Designing a small helical binder for a putative pre-16S rRNA nuclease

An open protein surface poses an awkward chemical problem: a binder has to cover its greasy side chains while accommodating the polar groups between them, which would otherwise be content in water. The site here, on a putative pre-16S rRNA nuclease from Oceanospirillales, mixed aromatic and aliphatic side chains with charges and accessible backbone.

The target sequence, possibly one domain of the protein: MSDLYLAFDYGLTRIGVATGQTLTRTASPLTVLKARNGTPNWEHIGALISEWQPAALVVGLPINMDGSDNPITVRARKFAKRLHGRFHLTAHLVDERLSTQEARGLTARHGTDIEHDGALDTAAACVILNQFLQHAP

The starting binder, 92 residues long: MELGELLTPEFLAEVEEVVDDPKSYTPREIELAVEEVILRLRRSPEFGAFAEALIEENRRDAFRRGPGGAVEARLDVLRAMLREVRRARRRQ

Predicted complex (target, then binder):
Amino acid sequence: MSDLYLAFDYGLTRIGVATGQTLTRTASPLTVLKARNGTPNWEHIGALISEWQPAALVVGLPINMDGSDNPITVRARKFAKRLHGRFHLTAHLVDERLSTQEARGLTARHGTDIEHDGALDTAAACVILNQFLQHAP
Amino acid sequence: MELGELLTPEFLAEVEEVVDDPKSYTPREIELAVEEVILRLRRSPEFGAFAEALIEENRRDAFRRGPGGAVEARLDVLRAMLREVRRARRRQ
């Protein structure tokens, strides 16, 4: 039986969310969450978790290309810890260093037909989750 | 294995219930129905390509719909499967 995951592209004002599962190993956009200076609506995340029943969570880790952390990297690690603490699910971290080109590719393939706010956020979340699903059991 | 052996009348009736009244099902239940369709189709080399096409179409449709479109994209996978079954029966 396959496992389902929710993945998050963390940001200070918006958090892209994708869903995917190990059978298809293909992520799909789910929604964009608003955040206030990095703080999301935790009840909205809880509702997503209740509705989709993920086996675990995935958070993109926006490391600098040289492998160092930047301020958003630090916030993303904290977000993953808060997900784990609040919902008692593993929150896997995924290195985002190669993900931006693939996210741009997803929007480019659909770009003329995608005129909605948050398209890059959900595309980034899909790339994060696709990366994770390549190696999930 | 033939399509009718993979997608029994009992299974098809269950999928039709999900498609006809999706509000009675949770997103997780709809996802499980899609998973079962894909698993059954993948058992046959003849339908493996169709299964992969459904997966890709689901991803593209969910992406095109944007935030909140994931459930409807999954329902479209189930609808596409039902359409293919109906076409196969007409060719008999």
């Amino acid at each position: 039986m396959s496992d389902l995951y929710l993945a998050f592209d963390y940001g200070l004002t918006r958090i892209g969310v994708a869903t995917g599962q190990t059978l298809t190993r293909t992520a799909s956009p789910l929604t964009v969450l608003k955040a206030r200076n990095g703080t999301p609506n935790w009840e909205h995340i809880g509702a997503l978790i209740s509705e989709w029943q993920p086996a675990a969570l995935v958070v993109g880790l926006p490391i600098n290309m040289d492998g160092s952390d930047n301020p958003i990297t630090v916030r993303a690690r904290k977000f993953a810890k808060r997900l784990h603490g609040r919902f008692h699910l593993t929150a896997h971290l995924v290195d985002e260093r190669l993900s931006t080109q693939e996210a741009r590719g997803l929007t480019a393939r659909h770009g003329t037909d995608i005129e909605h706010d948050g398209a890059l956020d959900t595309a980034a979340a899909c790339v994060i989750l696709n990366q994770f699903l390549q190696h999930a059991p | 294995m033939e399509l009718g052996e993979l997608l029994t009348p009992e299974f098809l009736a269950e999928v039709e219930e999900v498609v006809d009244d999706p509000k009675s099902y949770t997103p997780r239940e709809i996802e499980l129905a899609v998973e079962e369709v894909i698993l059954r189709l993948r058992r046959s080399p003849e339908f493996g390509a169709f299964a992969e096409a459904l997966i890709e179409e689901n991803r593209r449709d969910a992406f095109r719909r944007g935030p909140g479109g994931a459930v409807e994209a999954r329902l479209d996978v189930l609808r596409a499967m039902l359409r293919e079954v109906r076409r196969a029966r007409r060719r008999q």

All structures here were computed, and every effect on binding is a prediction drawn from them rather than a measurement.

The binder's second helix lay against the target's Trp52, Leu4 and Leu23, its third reached Pro29 and His110, and its fourth returned to Trp52. Each round made substitutions in the binder and was judged against the reference, the best design up to that point.

Round 1 put glutamate in place of Arg42, and predicted affinity decreased. The arginine, in the second helix, had hydrogen-bonded to the backbone of the target's Leu23. Glutamate cannot donate such a bond, which may be why the variant had no reliable binding pose.

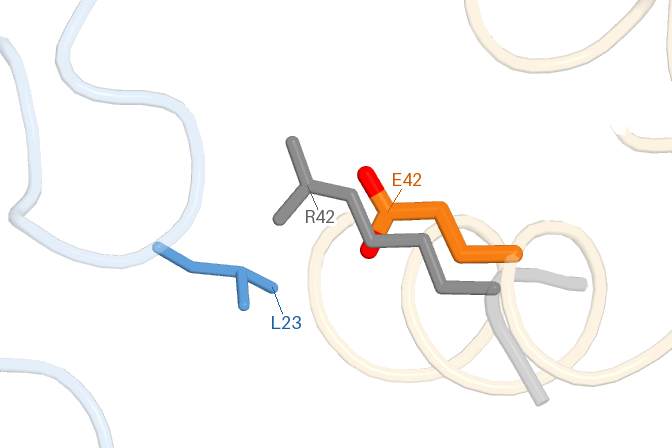
Glutamate in place of Arg42 near the target's Leu23, with the old side chain gray, the new one orange and target residues blue. Each close-up shows one of several predicted models, with close polar atoms joined by dashes; the text counts only contacts that most of the models share.

Phenylalanine in place of Leu39, in round 2, was predicted to be deleterious. The leucine had rested against the target's Leu23, and the new complex could not be modelled with confidence. A rigid ring may fit poorly there, however hydrophobic it is.

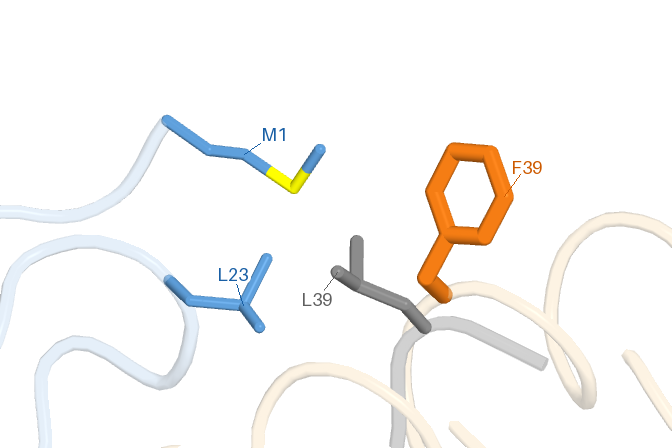
Phenylalanine in place of Leu39, with the target's Met1 and Leu23.

Round 3 combined tyrosine in place of Arg28 with asparagine in place of Gly66, and predicted affinity fell. Arg28 had lain against the target's Trp52 and Gln53, while the loop glycine had no lasting contact. With the pose now uncertain, either substitution could have been responsible.

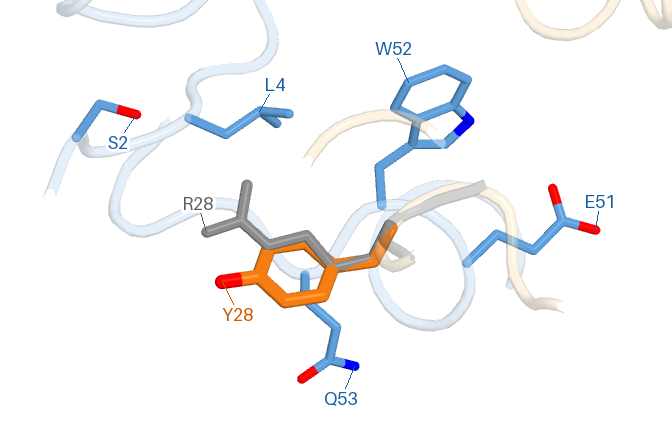
Tyrosine in place of Arg28, near the target's Glu51, Trp52 and Gln53.

In round 4, aspartate in place of Ile38 lowered predicted affinity. The isoleucine had helped cover the target's Leu23. Pressing a charge against a leucine costs hydration and returns little, a plausible reason that no dependable pose emerged.

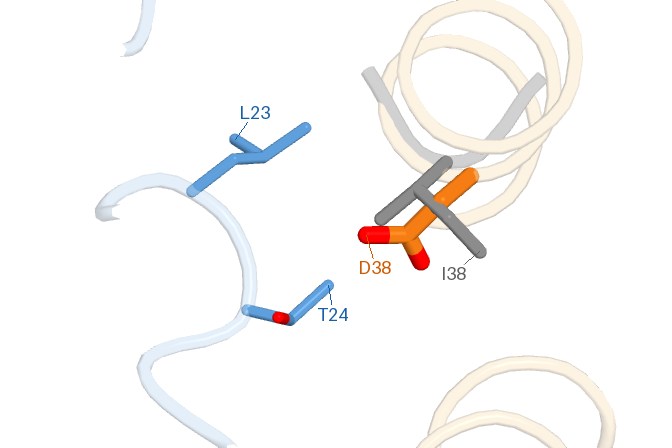
Aspartate in place of Ile38, beside the target's Leu23 and Thr24.

Round 5 tried glutamine in place of Pro27 and valine in place of Ile55, a pairing predicted to be deleterious. The proline had touched the target's Glu51 and Trp52, and the isoleucine its Thr24. Both nonpolar contacts were altered at once, and the binder's placement became doubtful.

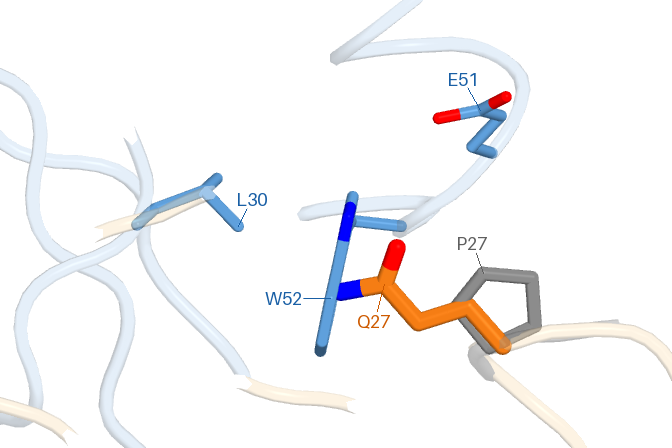
Glutamine in place of Pro27, with the target's Leu30, Glu51 and Trp52.

With serine in place of Pro27 and alanine in place of Val71 in round 6, predicted affinity dropped. Both original residues had leaned on the target's Trp52, from different helices. Smaller replacements would probably leave its ring less covered, though the model offered no trustworthy pose to check.

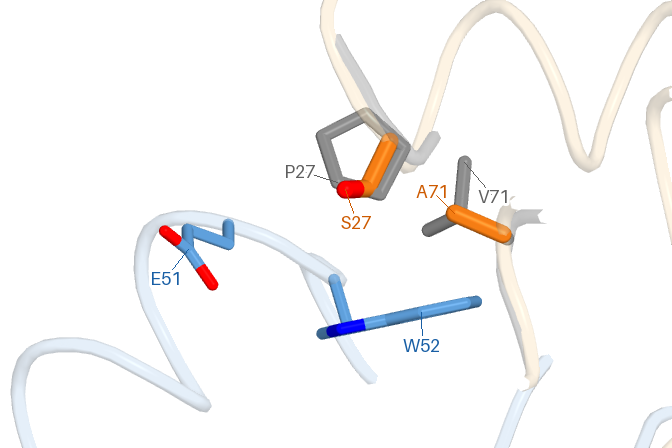
Serine in place of Pro27 and alanine in place of Val71, near the target's Glu51 and Trp52.

Round 7 placed tyrosine at Ile55 and was predicted to be deleterious. The third helix had met the target's Thr24 through this isoleucine, and the variant found no convincing pose. Perhaps the spot calls for isoleucine's particular size and shape.

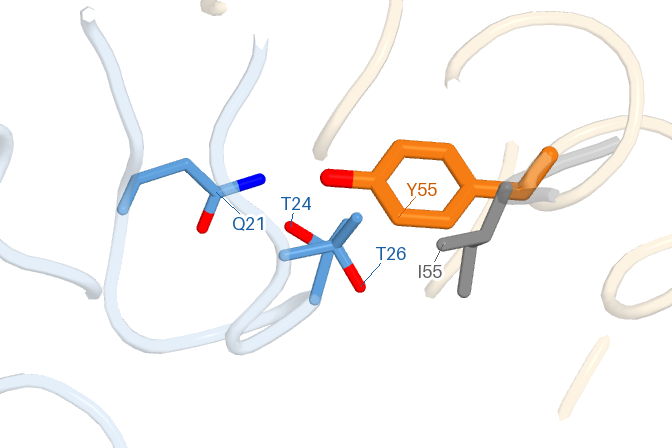
Tyrosine in place of Ile55, with the target's Gln21, Thr24 and Thr26.

Histidine in place of Arg28 came in round 8, and predicted affinity decreased. Arginine's long chain and flat, charged tip suit a tryptophan neighbour such as the target's Trp52. The shorter histidine may not reproduce that fit, and its complex was poorly defined.

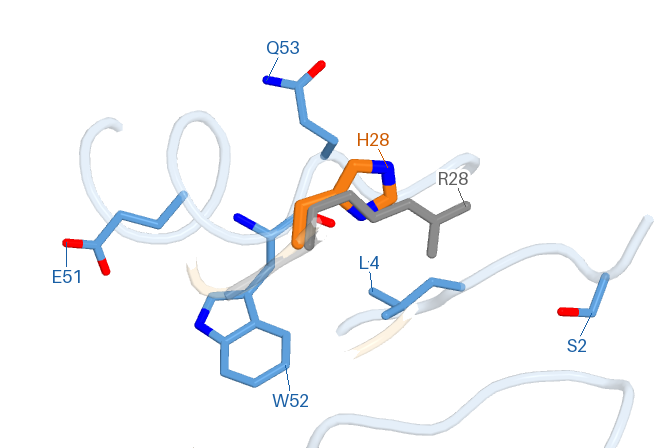
Histidine in place of Arg28, near the target's Leu4, Trp52 and Gln53.

Round 9 brought glutamine in place of Arg28 and methionine in place of Arg74, together predicted to be deleterious. Both arginines had flanked the target's Trp52. Losing positive charge beside the ring could matter, but no reliable pose remained and neither substitution was tested alone.

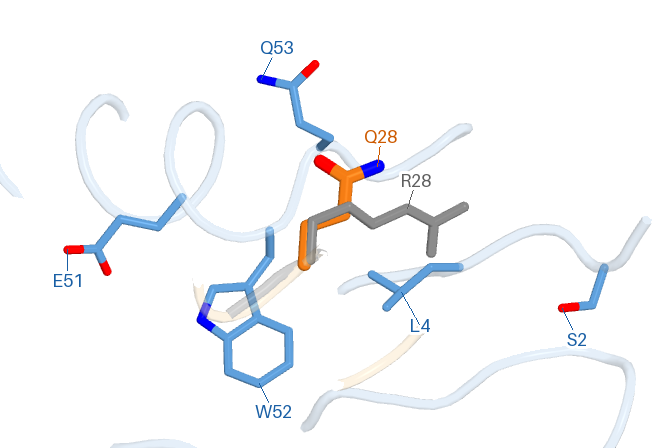
Glutamine in place of Arg28, with the target's Glu51, Trp52 and Gln53.

Round 10, with asparagine in place of Arg59 and alanine in place of Arg64, was predicted to be roughly neutral. In the third helix, Arg59 had touched the target's Thr26 while sitting close to the like charge of its Arg109. Asparagine instead hydrogen-bonded to the backbone of the target's Ala27. Alanine gave up Arg64's faint contact with the target's His110 and His116. Gains and losses may have cancelled, and the starting design remained the reference.

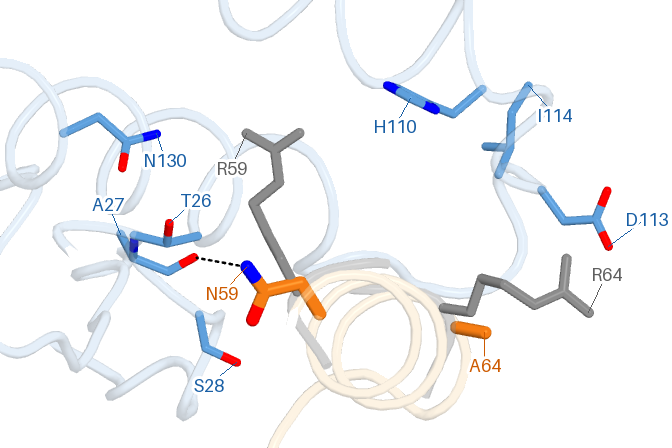
Asparagine in place of Arg59 and alanine in place of Arg64, near the target's Thr26, Ala27 and His110.

For arginine in place of Glu31 and tyrosine in place of Phe63, in round 11, predicted affinity declined. Glu31 had touched the target's Leu4 and hydrogen-bonded to its Gln21, while Phe63 sat among the target's Pro29, Leu106, His110 and Ala123. Either the reversed charge or a hydroxyl in that largely nonpolar hollow might explain the unsettled pose.

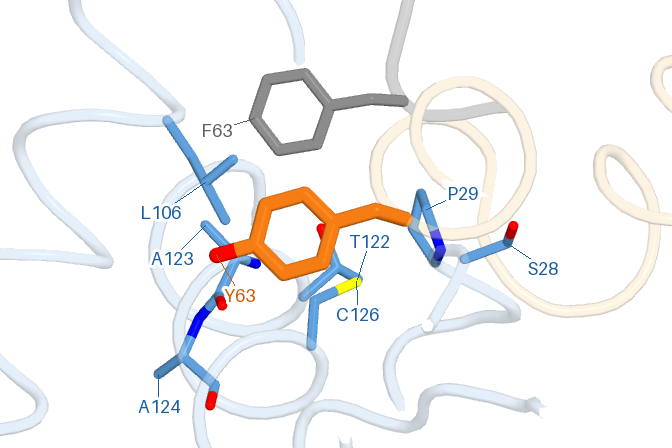
Tyrosine in place of Phe63, among the target's Pro29, Leu106 and Ala123.

Round 12 introduced serine in place of Asn58 and valine in place of Pro67, and predicted affinity increased. The loop proline had only grazed the target around Leu30 to Val32, whereas valine settled against Thr31 in that strand. Serine lost the asparagine's slight touch on the target's Ser28. The valine contact is the more visible explanation, though the pair was never separated. Both were kept in the new reference.

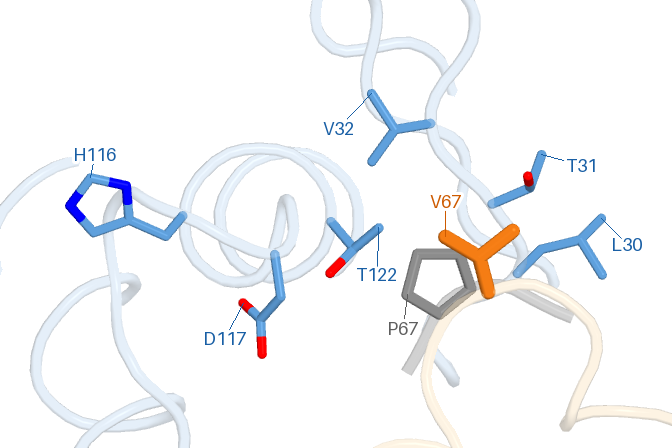
Valine in place of Pro67, beside the target's Leu30, Thr31 and Val32.

Leucine in place of Arg28 and lysine in place of Glu31, in round 13, were predicted to be strongly deleterious. In the reference, Arg28 contacted the target's Leu4, Trp52 and Gln53 and made a backbone-to-backbone hydrogen bond with its Glu51. Glu31 also touched that Leu4. Changing these neighbours together plausibly disrupted this end of the interface, and no credible pose was found.

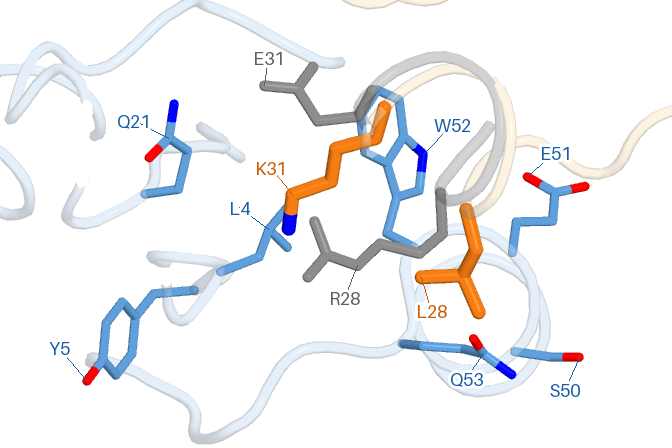
Leucine in place of Arg28 and lysine in place of Glu31, near the target's Leu4, Gln21 and Trp52.

Round 14 put glutamate in place of Arg59, and predicted affinity increased greatly. The arginine had by then been hydrogen-bonding to the target's His110, but still sat near its Arg109. Glutamate lay against the histidine without that repulsion. Elsewhere, Phe63 regained contact with the target's Leu106 and made a backbone hydrogen bond to its Thr112, Arg74 bonded to the target's Ser28, and Ala62 left its Pro29. Since the uncharged asparagine of round 10 had brought no net gain, the negative charge itself may have helped. This variant became the reference.

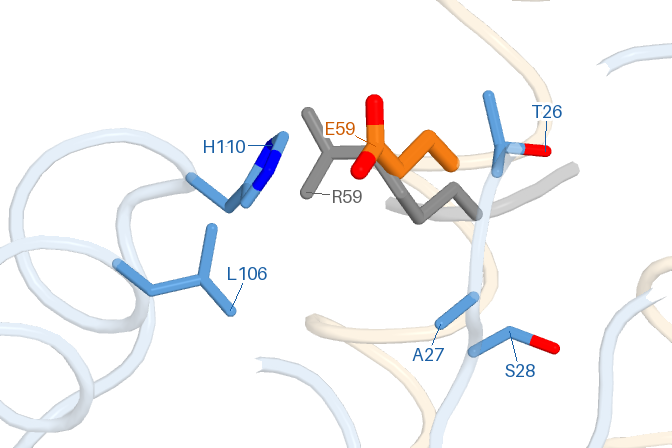
Glutamate in place of Arg59, with the target's Thr26, Leu106 and His110.

Round 15 paired glutamine in place of Glu35 with isoleucine in place of Arg42, and was predicted to be deleterious. Glutamine kept the glutamate's contacts with the target's Gln21 and Leu23 but lost the hydrogen bond to its Ser2. Isoleucine could not replace Arg42's bond to the target's Leu23 backbone. Either loss, or both, could account for the decline.

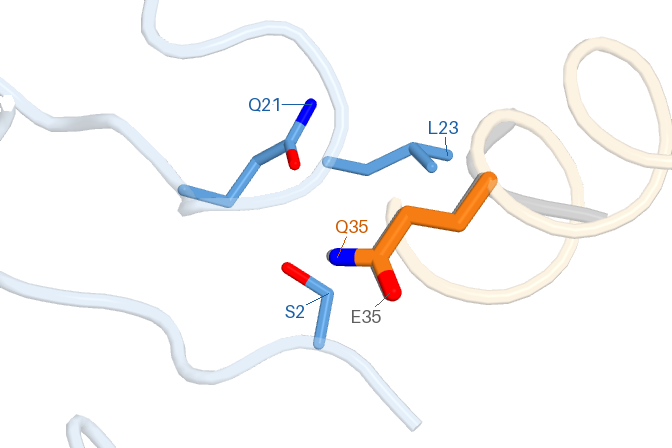
Glutamine in place of Glu35, near the target's Ser2, Gln21 and Leu23.

In round 16, arginine in place of Asp20 and valine in place of Ala70 were predicted to be beneficial. Position 20, in the first helix, had no persistent target contact before or after. In the fourth helix, valine kept alanine's contact with the target's Trp52 and also reached its Thr19. Better filling of that space is a likely explanation, although an indirect effect of the arginine cannot be excluded. Both passed into the reference.

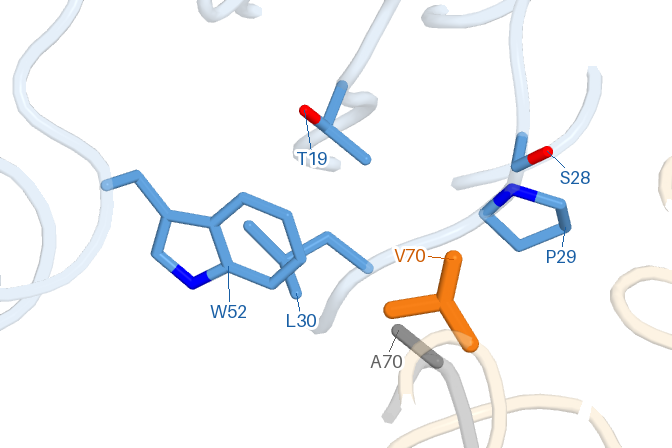
Valine in place of Ala70, with the target's Thr19, Leu30 and Trp52.

Round 17 tested tyrosine in place of Glu59 and serine in place of Ala62, and predicted affinity decreased. Tyrosine kept the contacts with the target's Thr26 and His110 and added its Ala27. Serine hydrogen-bonded to the target's Ser28, which alanine had only brushed. These added contacts do not explain the result; losing the negative charge might.

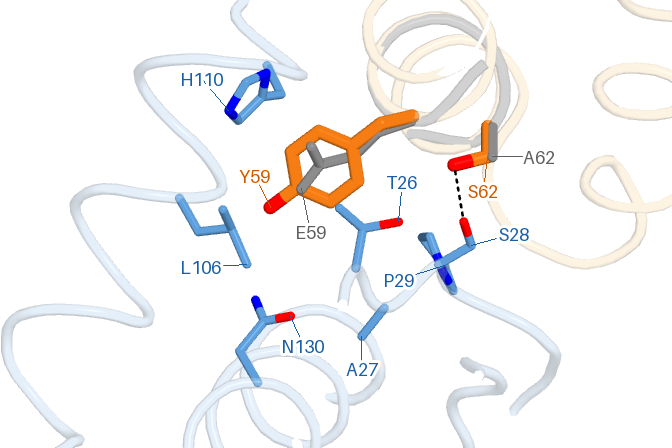
Tyrosine in place of Glu59 and serine in place of Ala62, near the target's Ala27, Ser28 and His110.

The best design overall was that of round 16, carrying Arg20, Ser58, Glu59, Val67 and Val70. Its interface was modelled with confidence, and its predicted affinity was far above that of the start.

The final sequence: MELGELLTPEFLAEVEEVVRDPKSYTPREIELAVEEVILRLRRSPEFGAFAEALIEESERDAFRRGVGGVVEARLDVLRAMLREVRRARRRQ

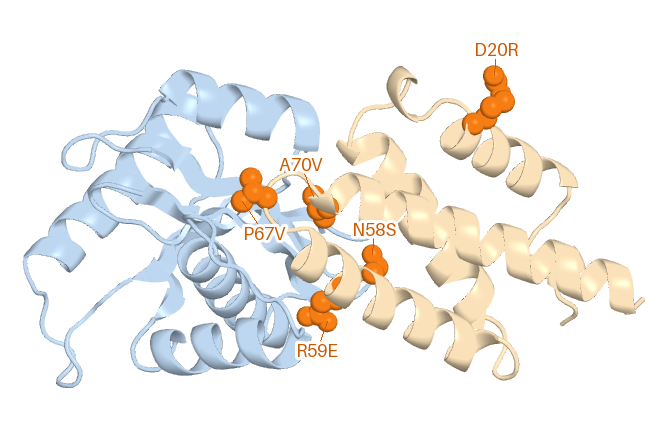
The final complex, with the target pale blue, the binder pale orange and side chains that differ from the start as orange spheres.

The predictions favor a binder that surrounds the target's Trp52 with Pro27, Arg28 and valines at 70 and 71, and covers its Leu23 with aliphatic side chains at 38 and 39. They favor keeping the polar links from Glu35 to the target's Ser2, from Arg42 to its Leu23 backbone and from Gly68 to its Leu30 backbone. Ile55, Phe63 and Val67 supply further nonpolar contact, although the evidence for many of these positions came only from paired substitutions or modelled contacts.

The clearest predicted gain came from an acidic residue at 59, near the target's Arg109 and His110. The models argue against a positive charge there, aspartate at 38, glutamate at 42, aromatic rings at 39 or 55, and replacing Arg28. Lysine or arginine at 31 also appeared only in designs predicted to bind more weakly.